The target is a bacterial alpha-ribazole phosphatase.

Target sequence: MNIYLIRHTSVDVPKGMCYGQSDVPLRSTFEEEAAAVKAGIASIAFDRAYTSPLSRCTRLAEYCGFADAIREPRAMEIDFGDWEMKLFDEIDDPNLQRWYGDYVNVRATNGESFADQYRRVSAFLQEVRHREERNTVVFAHGGVLKCAQIYAGMVRPEEAFNEITPYGGMVRLEF

Starting minibinder sequence: GMPEPMQRLLKKMLAALAKAKKEEPDGDADVVMSVAQKYRKGMNLYEAGMLPDELDAKADEIFK

A model of the two together, with the target as the first chain:
Amino acid sequence: MNIYLIRHTSVDVPKGMCYGQSDVPLRSTFEEEAAAVKAGIASIAFDRAYTSPLSRCTRLAEYCGFADAIREPRAMEIDFGDWEMKLFDEIDDPNLQRWYGDYVNVRATNGESFADQYRRVSAFLQEVRHREERNTVVFAHGGVLKCAQIYAGMVRPEEAFNEITPYGGMVRLEF
Amino acid sequence: GMPEPMQRLLKKMLAALAKAKKEEPDGDADVVMSVAQKYRKGMNLYEAGMLPDELDAKADEIFK
């Protein structure tokens, strides 16, 4: 069975803005980017669809014909807690330097670590992979796609961010 | 305090971060995590016993 995970389209936030679970607006290029995503999946018959409940994902899911996609909170981006909607250069928190040194295990202040995100995303994927559907699509976020690649054994955790998934990019997990 | 080779590694990481934000005008946390991952890699080499001069050269390679 296959799980296809799709990163939302580009967002309209100031350069260097920290955001994860904050609901941020999409860029005016949304329809062009979303049309490319829709065209890229047109040949795949999906039996089930999930989406992060954040609007940048639900709008893409709706555009692609999955307005009835199941809202899955475990597919949300990392929660940056107190750092949400601050420029990284303006975060005056000694924990930021600790996080730079070990973002896998260090939680953003009042937020999540990458390991915390991995636990909820892998639990979700574990449920989906044991379902009978042949093809499932998940509209989600860059960090979620990295968690999925780690879960499927496609990349090691310490190397997951060697490559950045482009906006509208897709990862396919095969089980 | 932080050992001097680690201070130099941190400075290289911060410079790489500033460059990445400039080159990726819509940069997000994934870009920051990519730079932080490289920083962790350099820290691991130091903790495994890489000599300071070797670490400086390797860090320049890592953050390239």

All structures and binding changes described here are computational predictions, unconfirmed by measurement.

## Round 1: Ser34Ile

Ser34, in the binder's second helix, rests against the target's Phe161 and hydrogen bonds to its backbone. Ser34Ile probably makes a far worse binder than the starting design. Isoleucine touches the target's Phe161 and Ile164 but cannot supply the hydrogen bond, which likely matters more than the added packing.

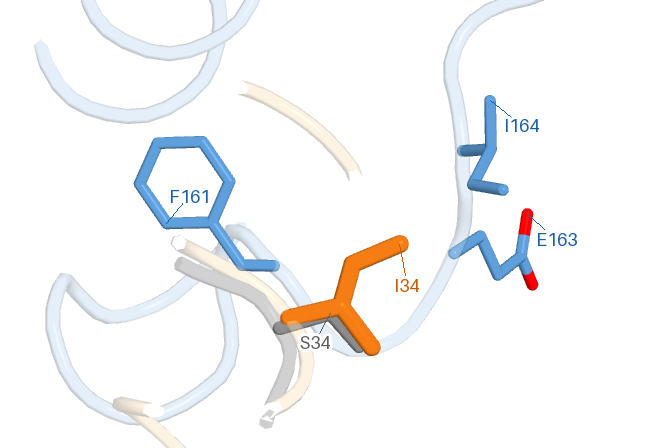
Ser34Ile near target Phe161 and Ile164, with the old side chain gray, the new one orange and target residues blue. The close-ups each come from a single predicted structure, whose polar contacts are dashed; the text follows the consensus of the predictions, so the two can differ.

## Round 2: Gln37Arg

The binder's Gln37, also in helix 2, hydrogen bonds to target Tyr103 and Asn162 and to the backbone of Glu158, Ala160 and Phe161. With Gln37Arg, the design is predicted to bind far more loosely. Arginine retains only Glu158 as a partner, suggesting that its longer, donor-only side chain cannot replace an amide that both donates and accepts.

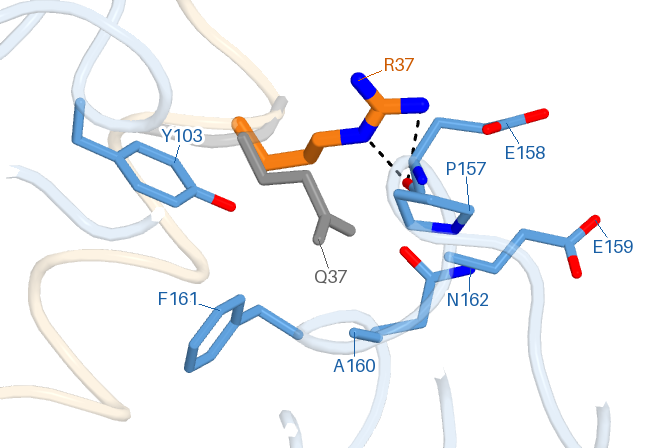
Gln37Arg beside target Tyr103 and the Pro157 to Asn162 loop.

## Round 3: Met33Glu

Met33 on binder helix 2 sits among the target's Ile78, Trp99, Tyr103 and Phe161. The prediction places Met33Glu far below the current lead, still the starting design. No reliable bound arrangement emerges, but burying a charge among these hydrophobic groups is a likely cost.

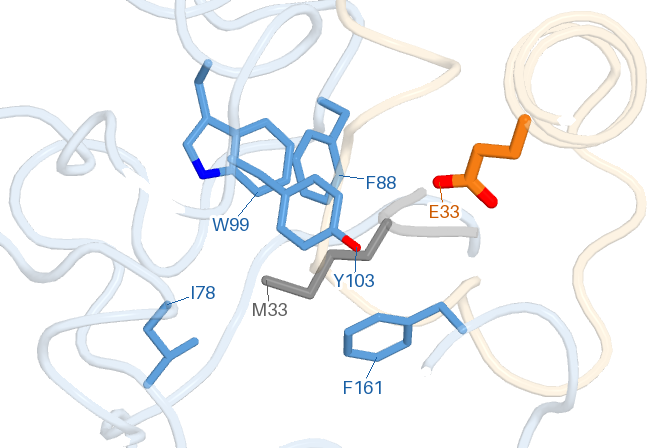
Met33Glu overlaid on the earlier design's pose, among target Ile78, Trp99, Tyr103 and Phe161.

## Round 4: Gln37Phe

Gln37Phe puts a ring where the binder's glutamine bonds to the target loop around Phe161. With this swap, binding is likely to be much poorer. The binder's placement is uncertain, though loss of the amide's hydrogen bond network would explain both this result and the arginine one.

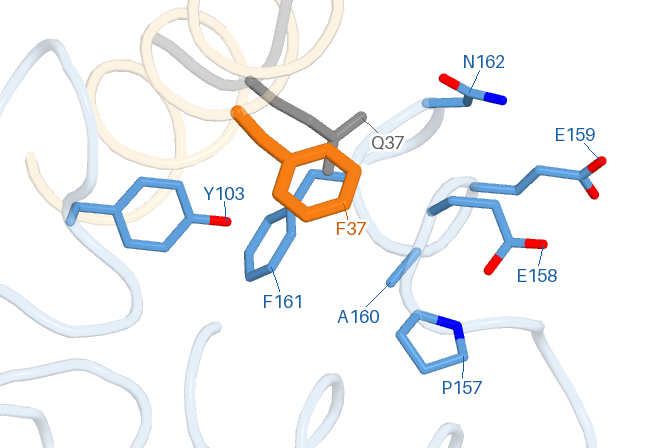
Gln37Phe with target Tyr103 and Pro157 to Asn162.

## Round 5: Met43Phe

Met43, late in binder helix 2, lies against the target's Gly101. After Met43Phe, the modelled interface is much less stable. The ring finds no lasting contact, although binder Arg40 gains a salt bridge to target Asp102. A flexible chain may follow this loop better than a rigid ring.

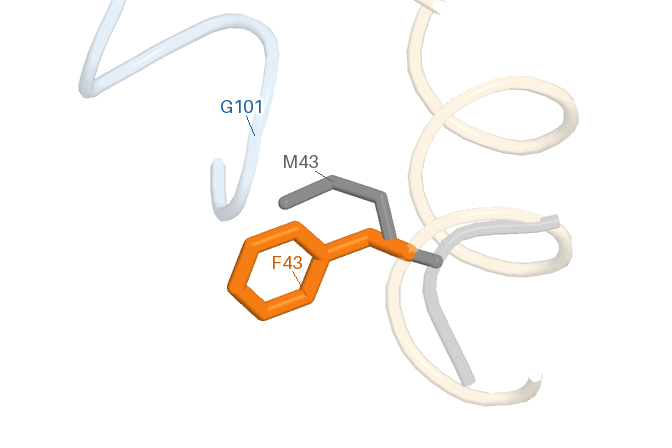
Met43Phe and target Gly101.

## Round 6: Arg40Tyr

Arg40 on binder helix 2 hydrogen bonds to the backbone of target Gly101. With Arg40Tyr, predicted binding appears greatly diminished. The complex cannot be modelled with confidence, so it is only an inference that tyrosine lacks the reach and geometry for that bond.

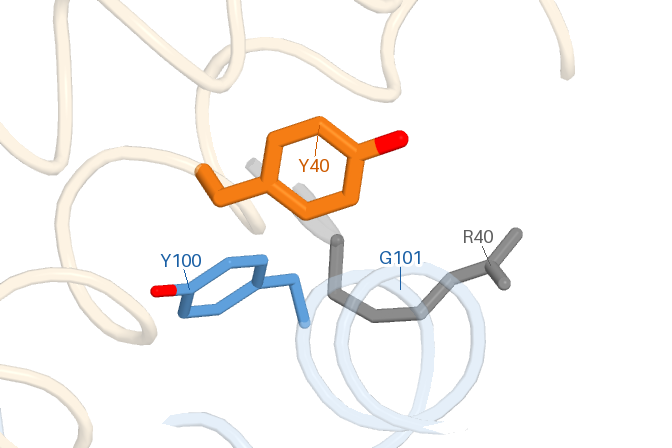
Arg40Tyr overlaid on the earlier design's pose, beside target Tyr100 and Gly101.

## Round 7: Arg40Asn

Arg40Asn replaces the same binder arginine, the partner of target Gly101, with a short polar residue. The result is probably a far worse binder. Asparagine only grazes target Tyr100 through Tyr103. As with tyrosine, the missing backbone hydrogen bond is a plausible cause.

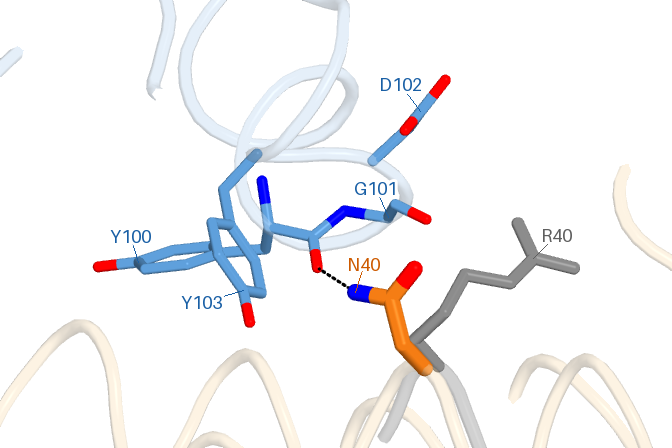
Arg40Asn near target Tyr100, Gly101, Asp102 and Tyr103.

## Round 8: Val32Ile

Val32 on binder helix 2 nestles against the target's Phe88, Trp99 and Tyr100. The Val32Ile variant is expected to bind more loosely. Isoleucine meets the same rings, so the contacts do not explain the loss, though the space may be too snug for an extra carbon.

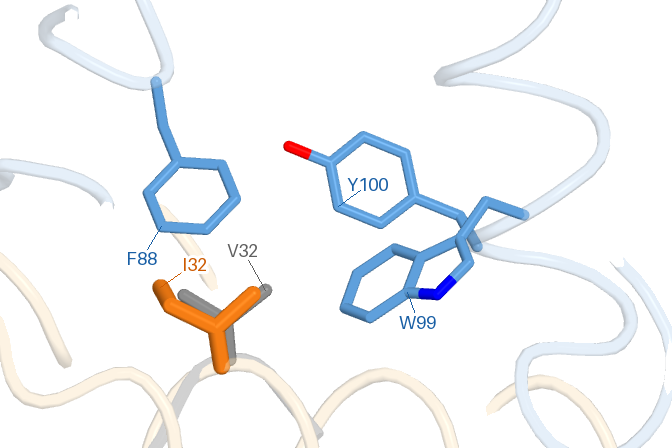
Val32Ile among target Phe88, Trp99 and Tyr100.

## Round 9: Tyr39Leu

Tyr39 on binder helix 2 covers the target's Tyr100 and Gly101. Tyr39Leu ranks far below the current lead in predicted binding. Leucine keeps Tyr100 but loses Gly101, suggesting that a broad ring is needed to span this patch.

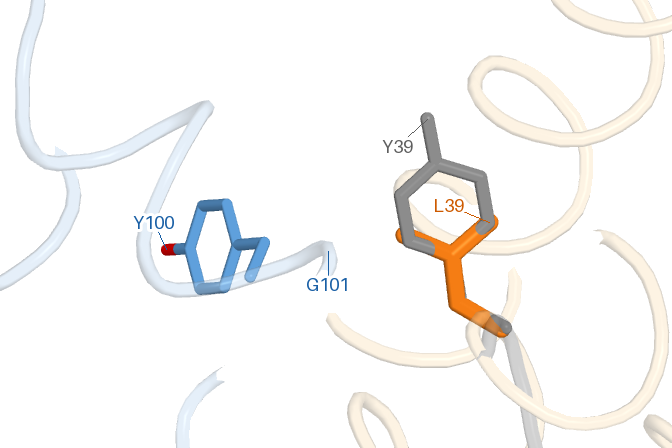
Tyr39Leu beside target Tyr100 and Gly101.

## Round 10: Met13Phe

Met13 reaches the target's Tyr100 from the binder's first helix. If Met13Phe is made, binding is likely to be better, and this variant becomes the current lead. Phenylalanine meets the same tyrosine, plausibly with firmer ring-to-ring packing, even though binder Gln37 loses contact with target Tyr103.

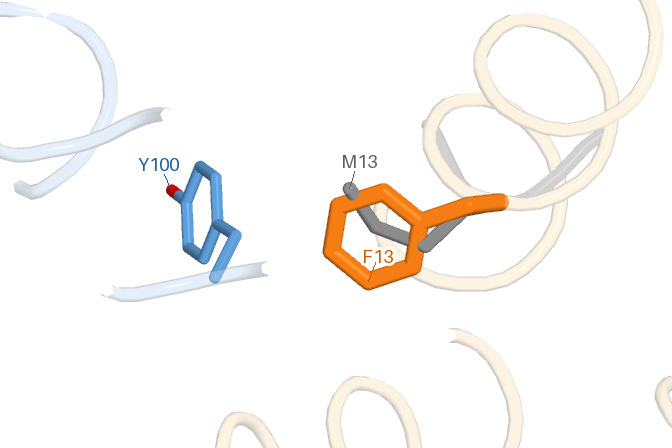
Met13Phe and target Tyr100.

## Round 11: Leu10Tyr

Leu10 on binder helix 1 only brushes the target's Gln97. The interface after Leu10Tyr is predicted to be more stable, and the swap joins Met13Phe in the current lead. The longer tyrosine settles against Gln97, which seemingly outweighs a lost salt bridge between binder Asp26 and target Arg27.

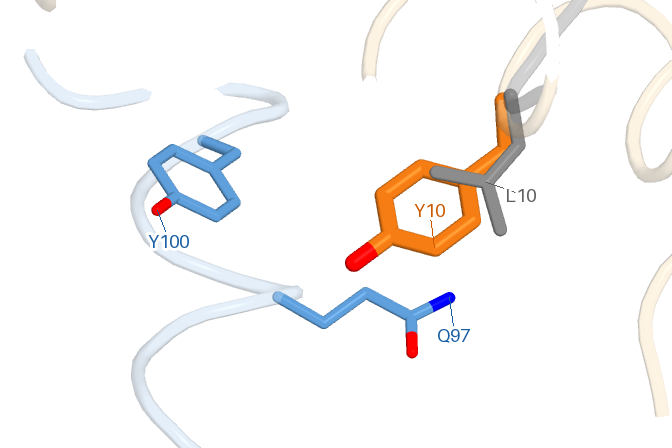
Leu10Tyr near target Gln97 and Tyr100.

## Round 12: Ala29Ser

Ala29, early in binder helix 2, touches the target's Phe80 and Phe88. With Ala29Ser, computed binding appears essentially unaffected, and the swap is not kept. Serine holds both contacts, so its hydroxyl seems to fit without contributing.

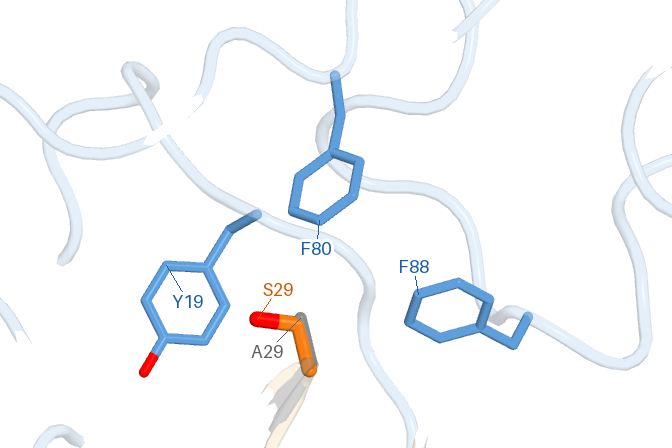
Ala29Ser beside target Tyr19, Phe80 and Phe88.

## Round 13: Ala36Leu

Ala36 on binder helix 2 is tucked against the target's Tyr100 and Tyr103. Ala36Leu probably gives a worse binder than the current lead. Leucine also reaches target Trp99, but binder Val32 loses target Tyr100. The added bulk may disturb the seating of the helix.

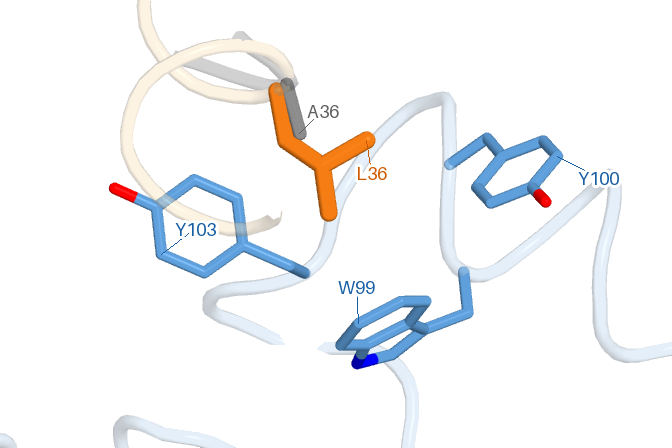
Ala36Leu among target Trp99, Tyr100 and Tyr103.

## Round 14: Gly27Tyr

Gly27, in the loop between the binder's helices, makes only glancing contact with target Gly16 and Met17. The Gly27Tyr variant is predicted to bind more tightly and becomes the current lead. Tyrosine lies along target Lys15 and Gly16, with a backbone-to-backbone hydrogen bond to Gly16. Binder Lys21 and Glu24 also gain backbone hydrogen bonds to target Lys15, suggesting that the ring helps seat the whole loop.

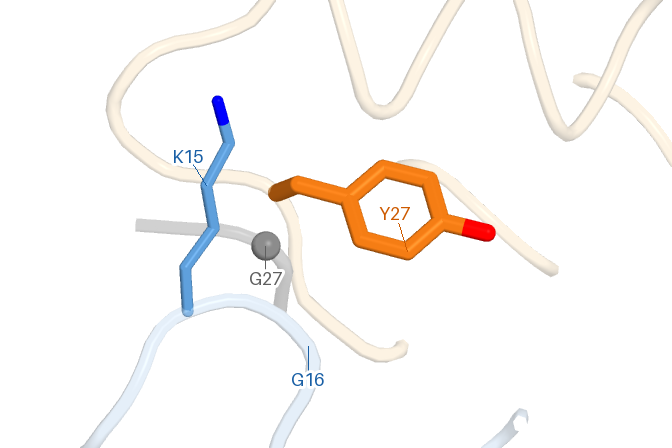
Gly27Tyr beside target Lys15 and Gly16.

## Round 15: Ala36Phe

Ala36Phe places a ring where the binder's alanine meets target Tyr100 and Tyr103. The prediction puts it far below the current lead. Phenylalanine adds target Gly101, but binder Tyr10, Leu17 and Met33 lose target Gln97, Tyr100 and Phe80, respectively. As with leucine, bulk here seems to pry other contacts apart.

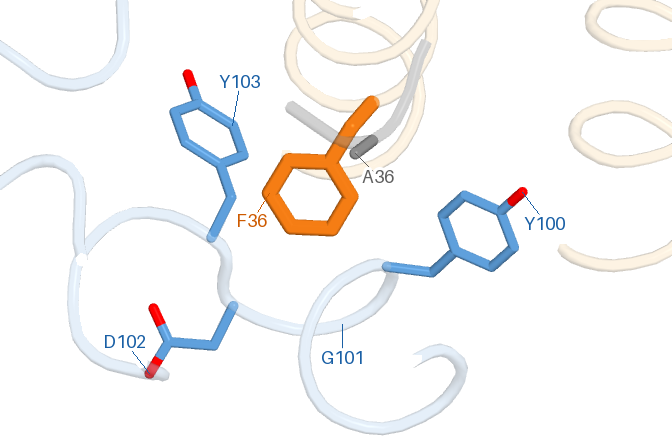
Ala36Phe near target Tyr100 through Tyr103.

## Round 16: Tyr27Phe

Tyr27Phe removes the hydroxyl from the binder ring lying along target Lys15 and Gly16. Binding is likely to be comparable, so the current lead keeps tyrosine. Phenylalanine preserves the packing and the backbone hydrogen bond, which implies that the hydroxyl is dispensable.

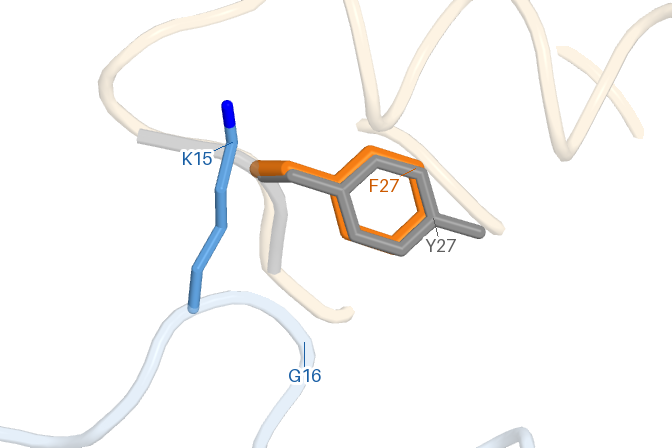
Tyr27Phe beside target Lys15 and Gly16.

## Round 17: Val32Tyr

Val32Tyr enlarges the binder residue facing target Phe88, Trp99 and Tyr100. The resulting interface is predicted to be far less stable. Tyrosine keeps these neighbours and adds a hydrogen bond to target Asp89, so the contacts alone give no explanation. Crowding would fit both this result and the isoleucine one.

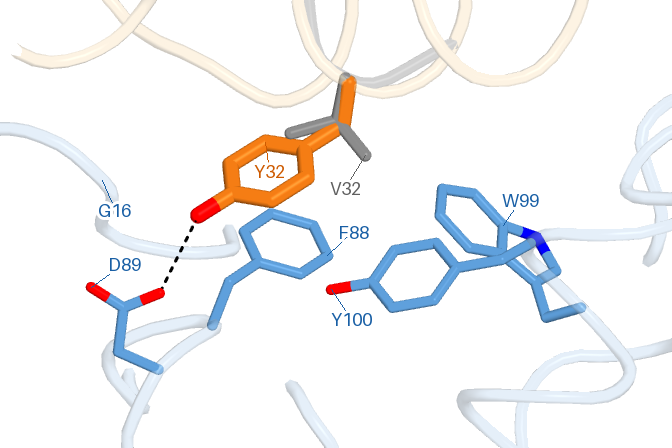
Val32Tyr among target Phe88, Asp89, Trp99 and Tyr100.

## The best design and what the target favors

The best design of the series carries Leu10Tyr, Met13Phe and Gly27Tyr, and its predicted binding is far better than that of the start.

Final sequence: GMPEPMQRLYKKFLAALAKAKKEEPDYDADVVMSVAQKYRKGMNLYEAGMLPDELDAKADEIFK

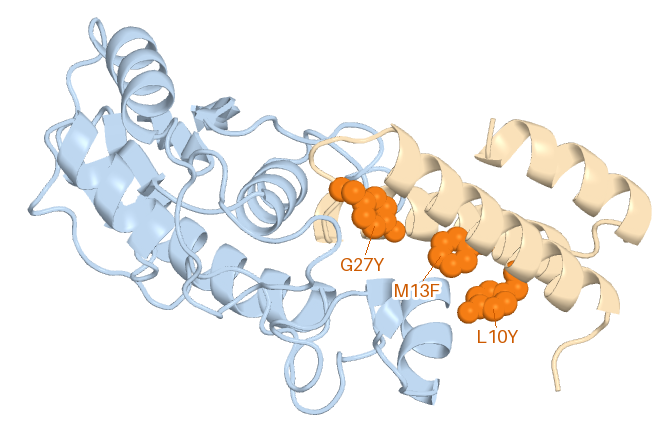
The final complex, with the target pale blue, the binder pale orange and side chains that differ from the start as orange spheres.

The predictions favor a closely fitted second helix as the core of the interface. Against the target's aromatic residues, the binder does best with hydrophobic Met33, compact Val32 and Ala36, and alanine or serine at position 29. Along the target's loops, they favor hydrogen bonds from binder Ser34, Gln37 and Arg40, with Tyr39 and flexible Met43 covering target Gly101. Binder Asp28 and Asp30 form modelled salt bridges to target Arg7, but no swap tests their value.

Around this core, the predictions favor aromatic side chains on the binder: tyrosine at 10 against target Gln97, phenylalanine at 13 against target Tyr100, and either ring at 27 along target Lys15 and Gly16. They argue against extra bulk at binder positions 32 and 36, a negative charge at 33, leucine at 39, a rigid ring at 43, and swaps that give up the hydrogen bonds at 34, 37 or 40.